Q: What is the target, and where does the binder sit on it?

A: It is TsaB from Saccharospirillaceae, a protein that helps make the tRNA modification threonylcarbamoyladenosine. A nanobody covers a mostly helical surface with a hydrophobic middle and charged edges. The structures and binding effects discussed here are all computed, not measured.

Q: The target sequence, possibly a single domain, is: MMNLLSIDTTADLCSIALQAADQQYTFHESRPREHAKILLPEIQQLLQQAGLTASDLDLIVVGRGPGSFTGVRIATSVAQGLALAADCPILPVSTLQSVAYSASLTGAKSIWVALDARMSEWYFCRYQLAQLGNIPQSVSDEVVIAPKDLQLELDPQAVLVGNGWQTDYPLAESLQHFSGQVLGDILLPHAQHSLALAKQLLESNSAQAVAPEEAIPIYLRDKVTWDNKPKVGS

The starting nanobody is: QVQLQESGGGLVQAGGSLRLSCVASGRIDDDEMVVWFRQAPGKERKFVAAIFGEATMEAESVKGRFTISRDNAKNTVHLQMNSLKPEDTAVYYCHSLSSEEKEHYWGKGTQVTVSS

A model of the two together, with the target as the first chain:
Amino acid sequence: MMNLLSIDTTADLCSIALQAADQQYTFHESRPREHAKILLPEIQQLLQQAGLTASDLDLIVVGRGPGSFTGVRIATSVAQGLALAADCPILPVSTLQSVAYSASLTGAKSIWVALDARMSEWYFCRYQLAQLGNIPQSVSDEVVIAPKDLQLELDPQAVLVGNGWQTDYPLAESLQHFSGQVLGDILLPHAQHSLALAKQLLESNSAQAVAPEEAIPIYLRDKVTWDNKPKVGS
Amino acid sequence: QVQLQESGGGLVQAGGSLRLSCVASGRIDDDEMVVWFRQAPGKERKFVAAIFGEATMEAESVKGRFTISRDNAKNTVHLQMNSLKPEDTAVYYCHSLSSEEKEHYWGKGTQVTVSS
């Protein structure tokens, strides 16, 4: 019987899911500028509700980014400390893939994820589900890019998810005439969906849990030249 | 390049108190967890308490007896240990992990011995 904790903190979001035996416990709220203060206490509250302590955790799932610098750092630091306390590994999960997973639950099979990266840019990646699997497979790199610079082939079956599609940033010509369906209720990662995705990634050997020190975040790029290169060490 | 130094250990009778300190040579951001562990002879290292910002977490075996706190002006984390029991006898270590540098920072430990 495994006890699994999933956490994701982006921008203003604090999302936590705990699987304990056959029960799930959740916290999912927008808390502007408070998520550093509330993350560990809310995790403790869910553990208490489940009759667990941190030492009972078997795996911690963490949204590793891309996302806001502060939010990804907070989630990573708390995940690392809890993993050390529990003597358990961490599974980092892409925030973009997690949003795609949420979309796949509606039946979507071609999924374009855009998250607001500020400064007229998106975090962007395209995903497809090949067959009956629930794991969205990336068909492009994860990038930070201005939407006016996206060079995309039209896919009328693509479903558009993430809060980037709600921005008023200038769009490339190809996107101005795009007729794909925007799902306005799938905006940011949800820890319950990240937890479910993590289980499938492990079962399929598509990802491996890592030691706490190896669960490094994917930060925002350097503001001026962002090119996905890490500033320190990678 | 953070180095951690623990102090405040010693010999104390059961029911007594000790206050451990962990001083960092470099800055530890409020956004990084600091964790106390202990290791009894011949046993594996065990979690004791952690602090992240002002939020704290304690192992069940020490809850209500130990309090972790932070003094940012002195770059120090404290572990106040009350109502000590012989089973609390161990070397106590403080620990920090830099998420950006993949570096574990450990102190050298401080011995706590609780006599009956």

How do they meet?

A: Numbering runs sequentially along each chain, without an antibody scheme. The binder's acidic CDR1 faces target Arg73, while its Met33 lies against Ser77, Val78 and Gly81. CDR2 covers the target around Leu40 and Ile74, framework phenylalanines meet Leu84 and Ala85, and CDR3 reaches Gln80 and the stretch from Pro212 to Ile216. This design is the first template, meaning the best so far, on which each variant is built and against which it is judged.

Q: What does Glu58→Tyr in CDR2 do?

A: It ranks worse, so the template stays. Neither side chain holds a steady contact with the target. Elsewhere, binder Met33 trades packing against Ser77 for a backbone hydrogen bond, and CDR3 loses its salt bridge to target Glu214 and hydrogen bond to Glu213. Any harm seems indirect.

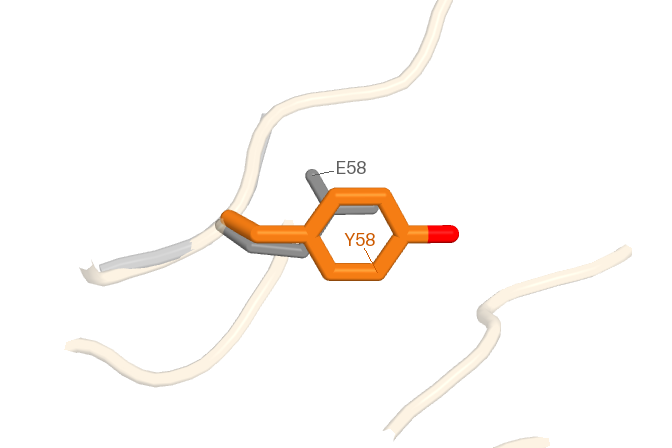
Glu58→Tyr has no target residue near enough to draw; close-ups show the old side chain in gray, the new in orange and target residues in blue. Dashes in these pictures mark polar contacts in a single prediction; the discussion ignores those that don't recur across predictions.

Q: And Ala55→Gly, also in CDR2?

A: Predicted binding is improved, and this becomes the template. Alanine rests on target Leu40 and Pro41, whereas glycine only grazes that helix. However, binder Met33 now reaches Leu82, Phe52 reaches Leu40 and Met57 reaches Ile43. Removing the methyl group may let the neighbouring hydrophobic side chains settle closer.

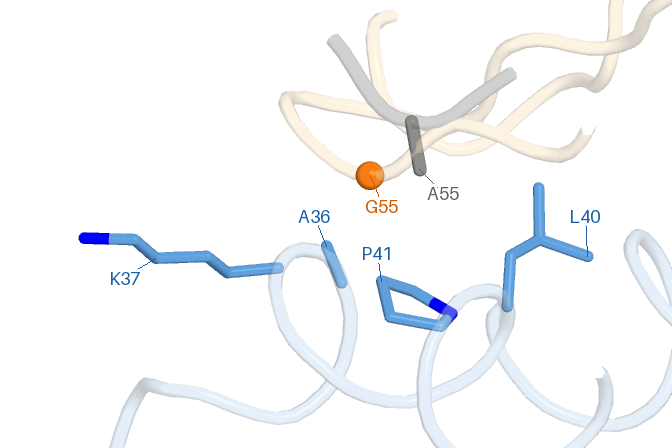
Ala55→Gly is shown with target Ala36, Lys37, Leu40 and Pro41.

Q: How does Glu58→Tyr + Glu100→Leu fare?

A: The pair is inferior by the score and is dropped. Position 58 now makes a backbone hydrogen bond to target Gln44 with either side chain. In CDR3, Glu100 only brushes target Lys231, while leucine lies against Phe69 and Tyr219. Binder Met33 loses its packing against Ser77. Since the tyrosine already ranks worse alone, the leucine's own effect is unclear.

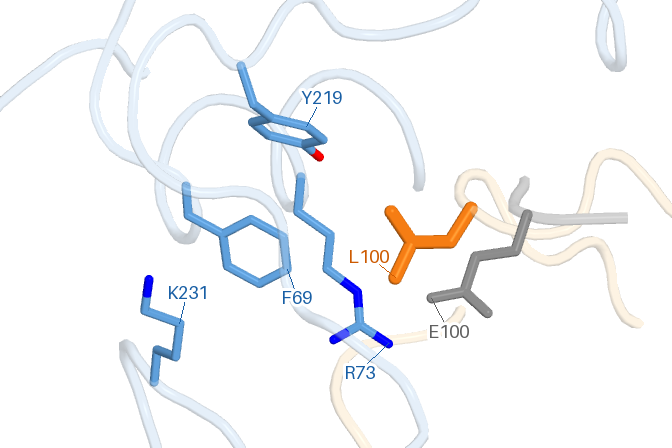
Glu100→Leu is shown with target Phe69, Arg73, Tyr219 and Lys231.

Q: What about Val35→Asn + Lys102→Met, in CDR1 and CDR3?

A: This variant is predicted to be deleterious and is not kept. Position 35 skims target Gly81 either way. Lys102 pairs with target Glu214 and leans on Ile216; the uncharged methionine moves to Thr76 and Pro217. Binder Asp29 also loses its salt bridge to Arg73, and Glu44 comes near the like-charged target Asp87. Poorer charge matching may outweigh CDR3's new contacts, but the mutations cannot be separated.

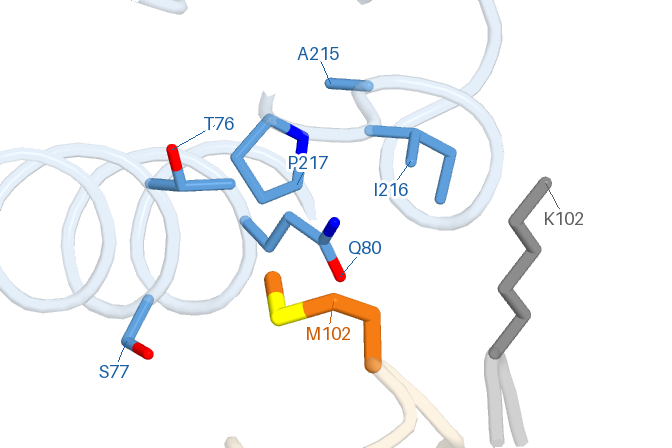
Lys102→Met is shown with target Thr76, Gln80, Ile216 and Pro217, the old binder overlaid on the new pose.

Q: What happens with Ser99→Val in CDR3?

A: It ranks better and is carried forward. Serine makes only glancing contact with target Arg73, Gln80 and Ile216. Valine nestles against Thr76, Ser77 and Pro217, where its branched hydrocarbon probably fills space that serine leaves open. Binder Met33 also gains a backbone hydrogen bond to Ser77, though Asp31 stops packing against Arg73.

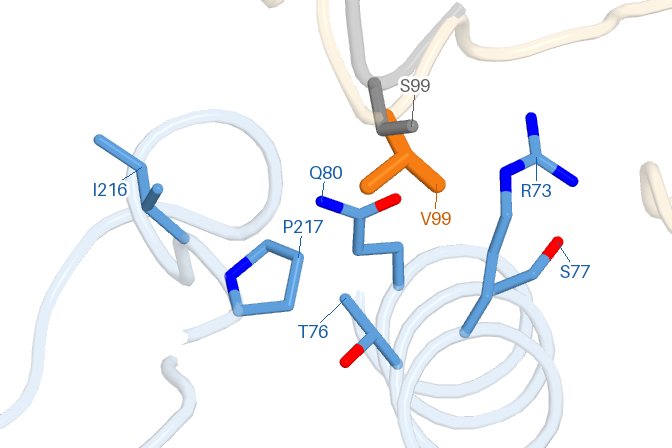
Ser99→Val is shown with target Thr76, Ser77, Gln80 and Pro217.

Q: And Met33→Leu in CDR1?

A: Predicted binding is sharply reduced, so methionine stays. It spans target Leu40, Ser77, Val78, Gly81 and Leu82. Leucine keeps the backbone hydrogen bond but packs only against Leu40 and Gly81. Both are hydrophobic, so shape is the likely difference: a long, flexible chain can reach where a shorter, forked one cannot.

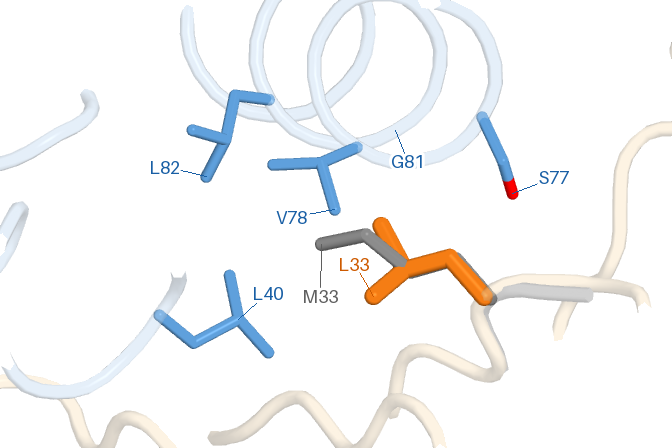
Met33→Leu is shown with target Leu40, Ser77, Val78, Gly81 and Leu82.

Q: What comes of Glu32→Asp + Phe52→Ile, in CDR1 and CDR2?

A: The combination is superior by the score, and both enter the template. The shorter acid keeps the salt bridge to target Arg73. Isoleucine retains phenylalanine's contacts with Leu40, Ile74 and Val78 but gives up Ala36 and Ser77. Binder Gly55 now forms a hydrogen bond with Ala36, backbone to backbone, and Asp31 exchanges its Arg73 salt bridge for packing against Ile74. Less bulk may let the loops sit closer, though neither mutation can be credited alone.

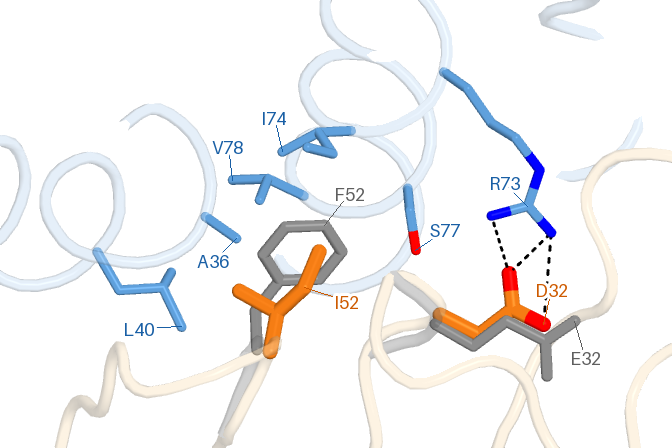
Glu32→Asp + Phe52→Ile is shown with target Leu40, Arg73, Ile74 and Val78.

Q: How about His104→Val in CDR3?

A: It ranks worse, and histidine is retained. The ring lies against target Leu84 and Glu213 and hydrogen-bonds to the glutamate. Valine is shorter, has no side-chain donor and hardly reaches Glu213. Losing both packing and a polar partner plausibly explains the result.

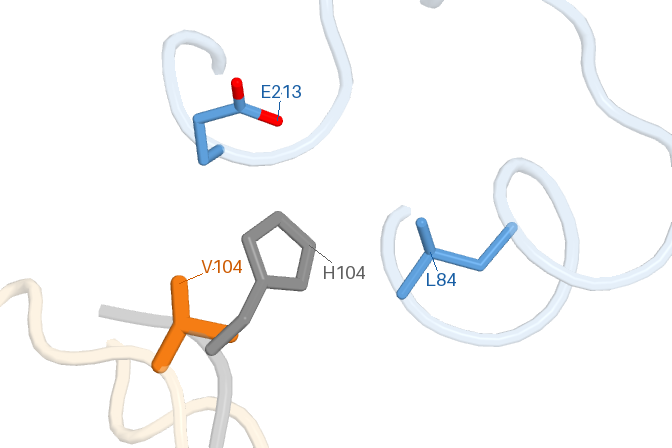
His104→Val is shown with target Leu84 and Glu213.

Q: Does Asp29→Glu in CDR1 matter?

A: It is predicted to be neutral, so the template stands. Aspartate rests against target Arg73, while the longer glutamate only brushes it. The charge is preserved, which may be why the looser contact is tolerated.

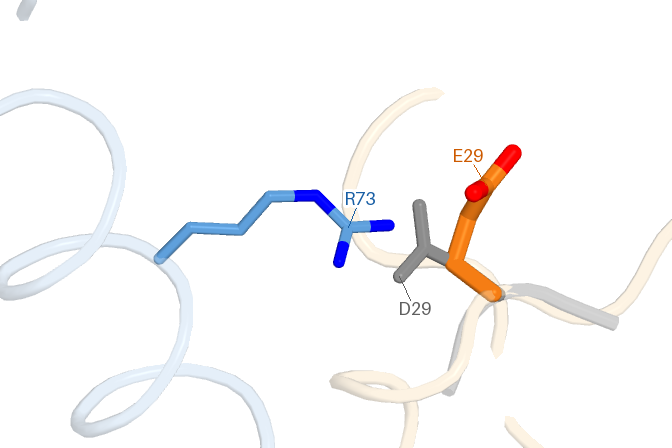
Asp29→Glu is shown with target Arg73.

Q: And Thr56→Ile in CDR2?

A: Predicted binding is essentially unchanged, and threonine stays. Both residues merely skim target Leu40, Pro41 and Gln44, so the extra hydrophobic surface apparently finds little to cover.

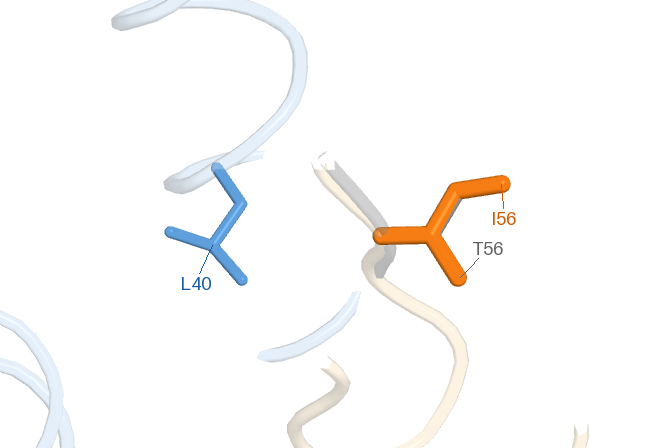
Thr56→Ile is shown with target Leu40.

Q: What does Met33→Trp do?

A: It ranks far worse and is discarded. Tryptophan touches target Leu40, Val78 and Gly81 and hydrogen-bonds to the Ser77 backbone, but lacks methionine's packing against Ser77 and Leu82. Binder Asp31 rearranges its contacts, Phe37 leaves Ala85, and Glu44 approaches target Asp87. The rigid ring probably fits poorly enough to shift the surrounding interface.

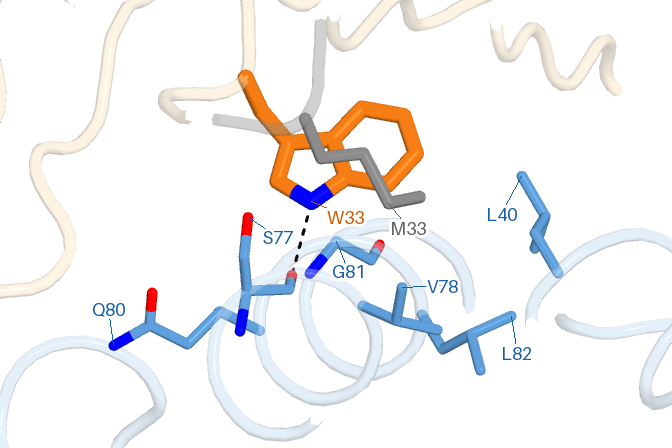
Met33→Trp is shown with target Leu40, Ser77, Val78, Gly81 and Leu82.

Q: What about Glu54→Asn in CDR2?

A: The variant ranks about the same and is not adopted. Glutamate grazes target Ala36 and Lys37, and asparagine has no steady contact. Despite the nearby lysine, this acid seems to contribute little.

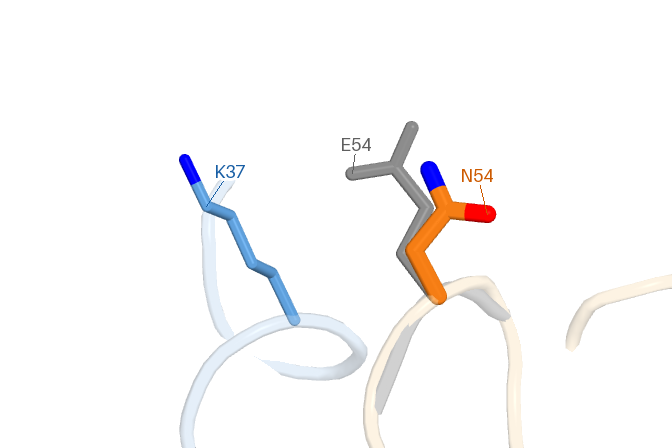
Glu54→Asn is shown with target Lys37.

Q: And Thr56→Leu?

A: This is predicted to be neutral, leaving the template as it is. Leucine makes the same faint contacts as threonine with target Leu40, Pro41 and Gln44. Binder Glu54 gains packing against Lys37, while His104 loses it against Leu84. As with isoleucine, a greasier side chain here brings no evident benefit.

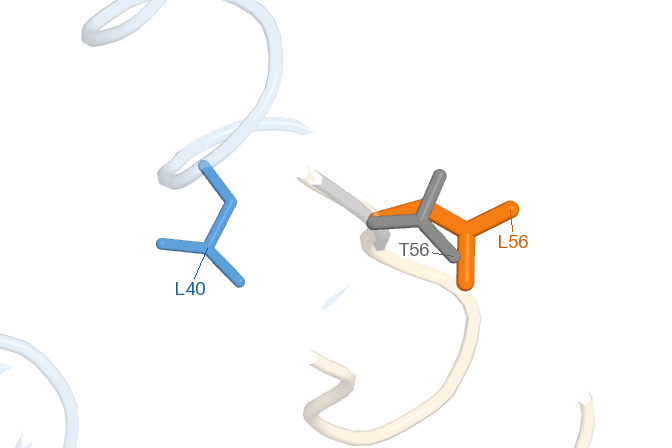
Thr56→Leu is shown with target Leu40.

Q: How does Leu97→Ile in CDR3 compare?

A: It ranks level with the template, which keeps leucine. Leucine touches target Gln80, Pro212 and Glu213; isoleucine retains only Gln80. Binder His104 switches its hydrogen bond from Glu213 to Gln80, and Asp31 loses its backbone bond to Arg73. The histidine's new partner may partly compensate.

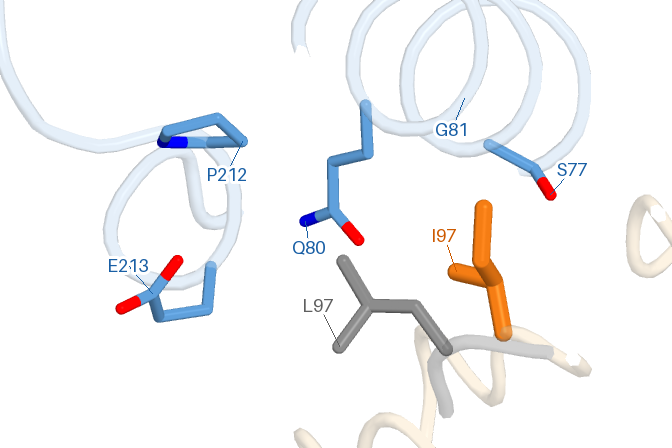
Leu97→Ile is shown with target Gln80, Pro212 and Glu213.

Q: What is the effect of Glu58→Phe?

A: Predicted binding is about unchanged, so glutamate remains. The hydrogen bond to target Gln44 uses the binder's backbone and survives, and binder Lys102 adds contact with Glu213. The contacts do not explain why phenylalanine is tolerated when tyrosine ranks worse, though the templates differ.

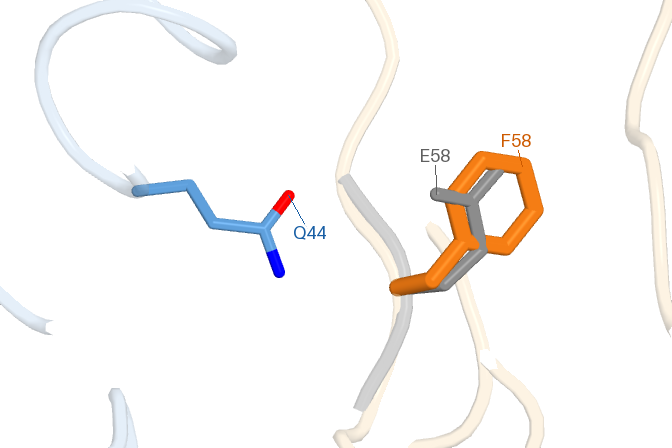
Glu58→Phe is shown with target Gln44.

Q: And Glu58→Met + Glu100→Met?

A: Together they are predicted to be neutral and are not carried forward. Position 58 again keeps its backbone bond. In this template Glu100 forms a salt bridge with target Arg73; methionine replaces it with packing against Phe69, Arg73 and Asp227. Binder Leu97 also shifts from Pro212 and Glu213 toward Ser77. New packing may offset the lost charge pair.

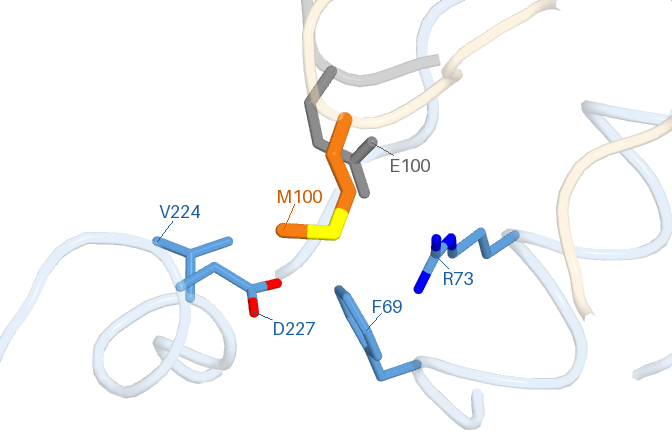
Glu100→Met is shown with target Phe69, Arg73, Val224 and Asp227.

Q: What about Met33→Leu + Val99→Asp?

A: The variant is inferior by the score, and the template holds. Leu33 touches target Ser77, Val78 and Gly81 but misses Leu40 and Leu82. Asp99 keeps Pro217 while losing valine's contacts with Thr76 and Ser77. Both losses may matter, but leucine alone is strongly deleterious in an earlier template, so aspartate's share is unknown.

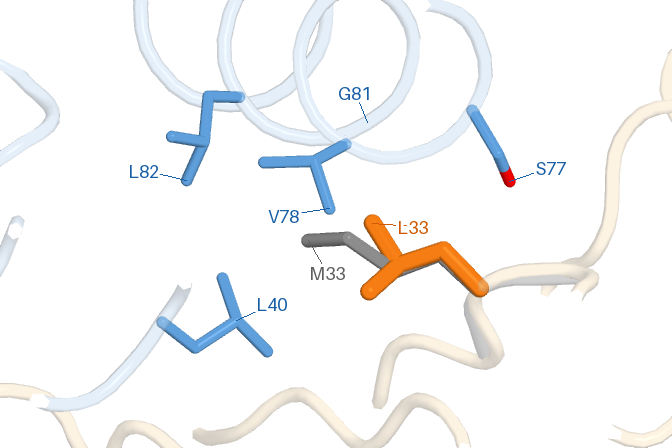
Met33→Leu is shown with target Leu40, Ser77, Val78, Gly81 and Leu82.

Q: Which design is best overall?

A: The one carrying Glu32→Asp + Phe52→Ile + Ala55→Gly + Ser99→Val. It ranks far better than the start, and its interface is predicted with confidence.

Its sequence is: QVQLQESGGGLVQAGGSLRLSCVASGRIDDDDMVVWFRQAPGKERKFVAAIIGEGTMEAESVKGRFTISRDNAKNTVHLQMNSLKPEDTAVYYCHSLSVEEKEHYWGKGTQVTVSS

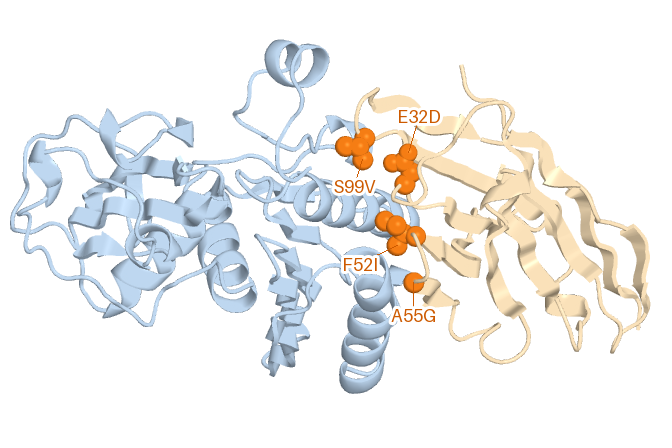
The final complex is shown with the target in pale blue, the binder in pale orange and the side chains that differ from the start as orange spheres.

Q: So what does this target want from a binder?

A: The predictions favor a closely fitted hydrophobic centre. Binder position 33 prefers slender methionine, which reaches target Leu82 where leucine and tryptophan do not. Ile52 and Met57 cover the neighbouring surface around Leu40, with glycine at 55 letting the loop approach, and valine at 99 fits against Thr76, Ser77 and Pro217. Framework Phe37, Phe47 and Trp106 cover Leu84 and Ala85, although no variant probes them.

At the edges, the favored design has acids facing target Arg73, Lys102 paired with Glu214, and His104 offering a ring and a hydrogen bond to Glu213. The mutations at binder positions 29, 54, 56 and 97 make little predicted difference. The predictions argue against branching or bulk at 33, valine at 104 and tyrosine at 58, and against expecting a gain from hydrophobic side chains that hardly reach the target.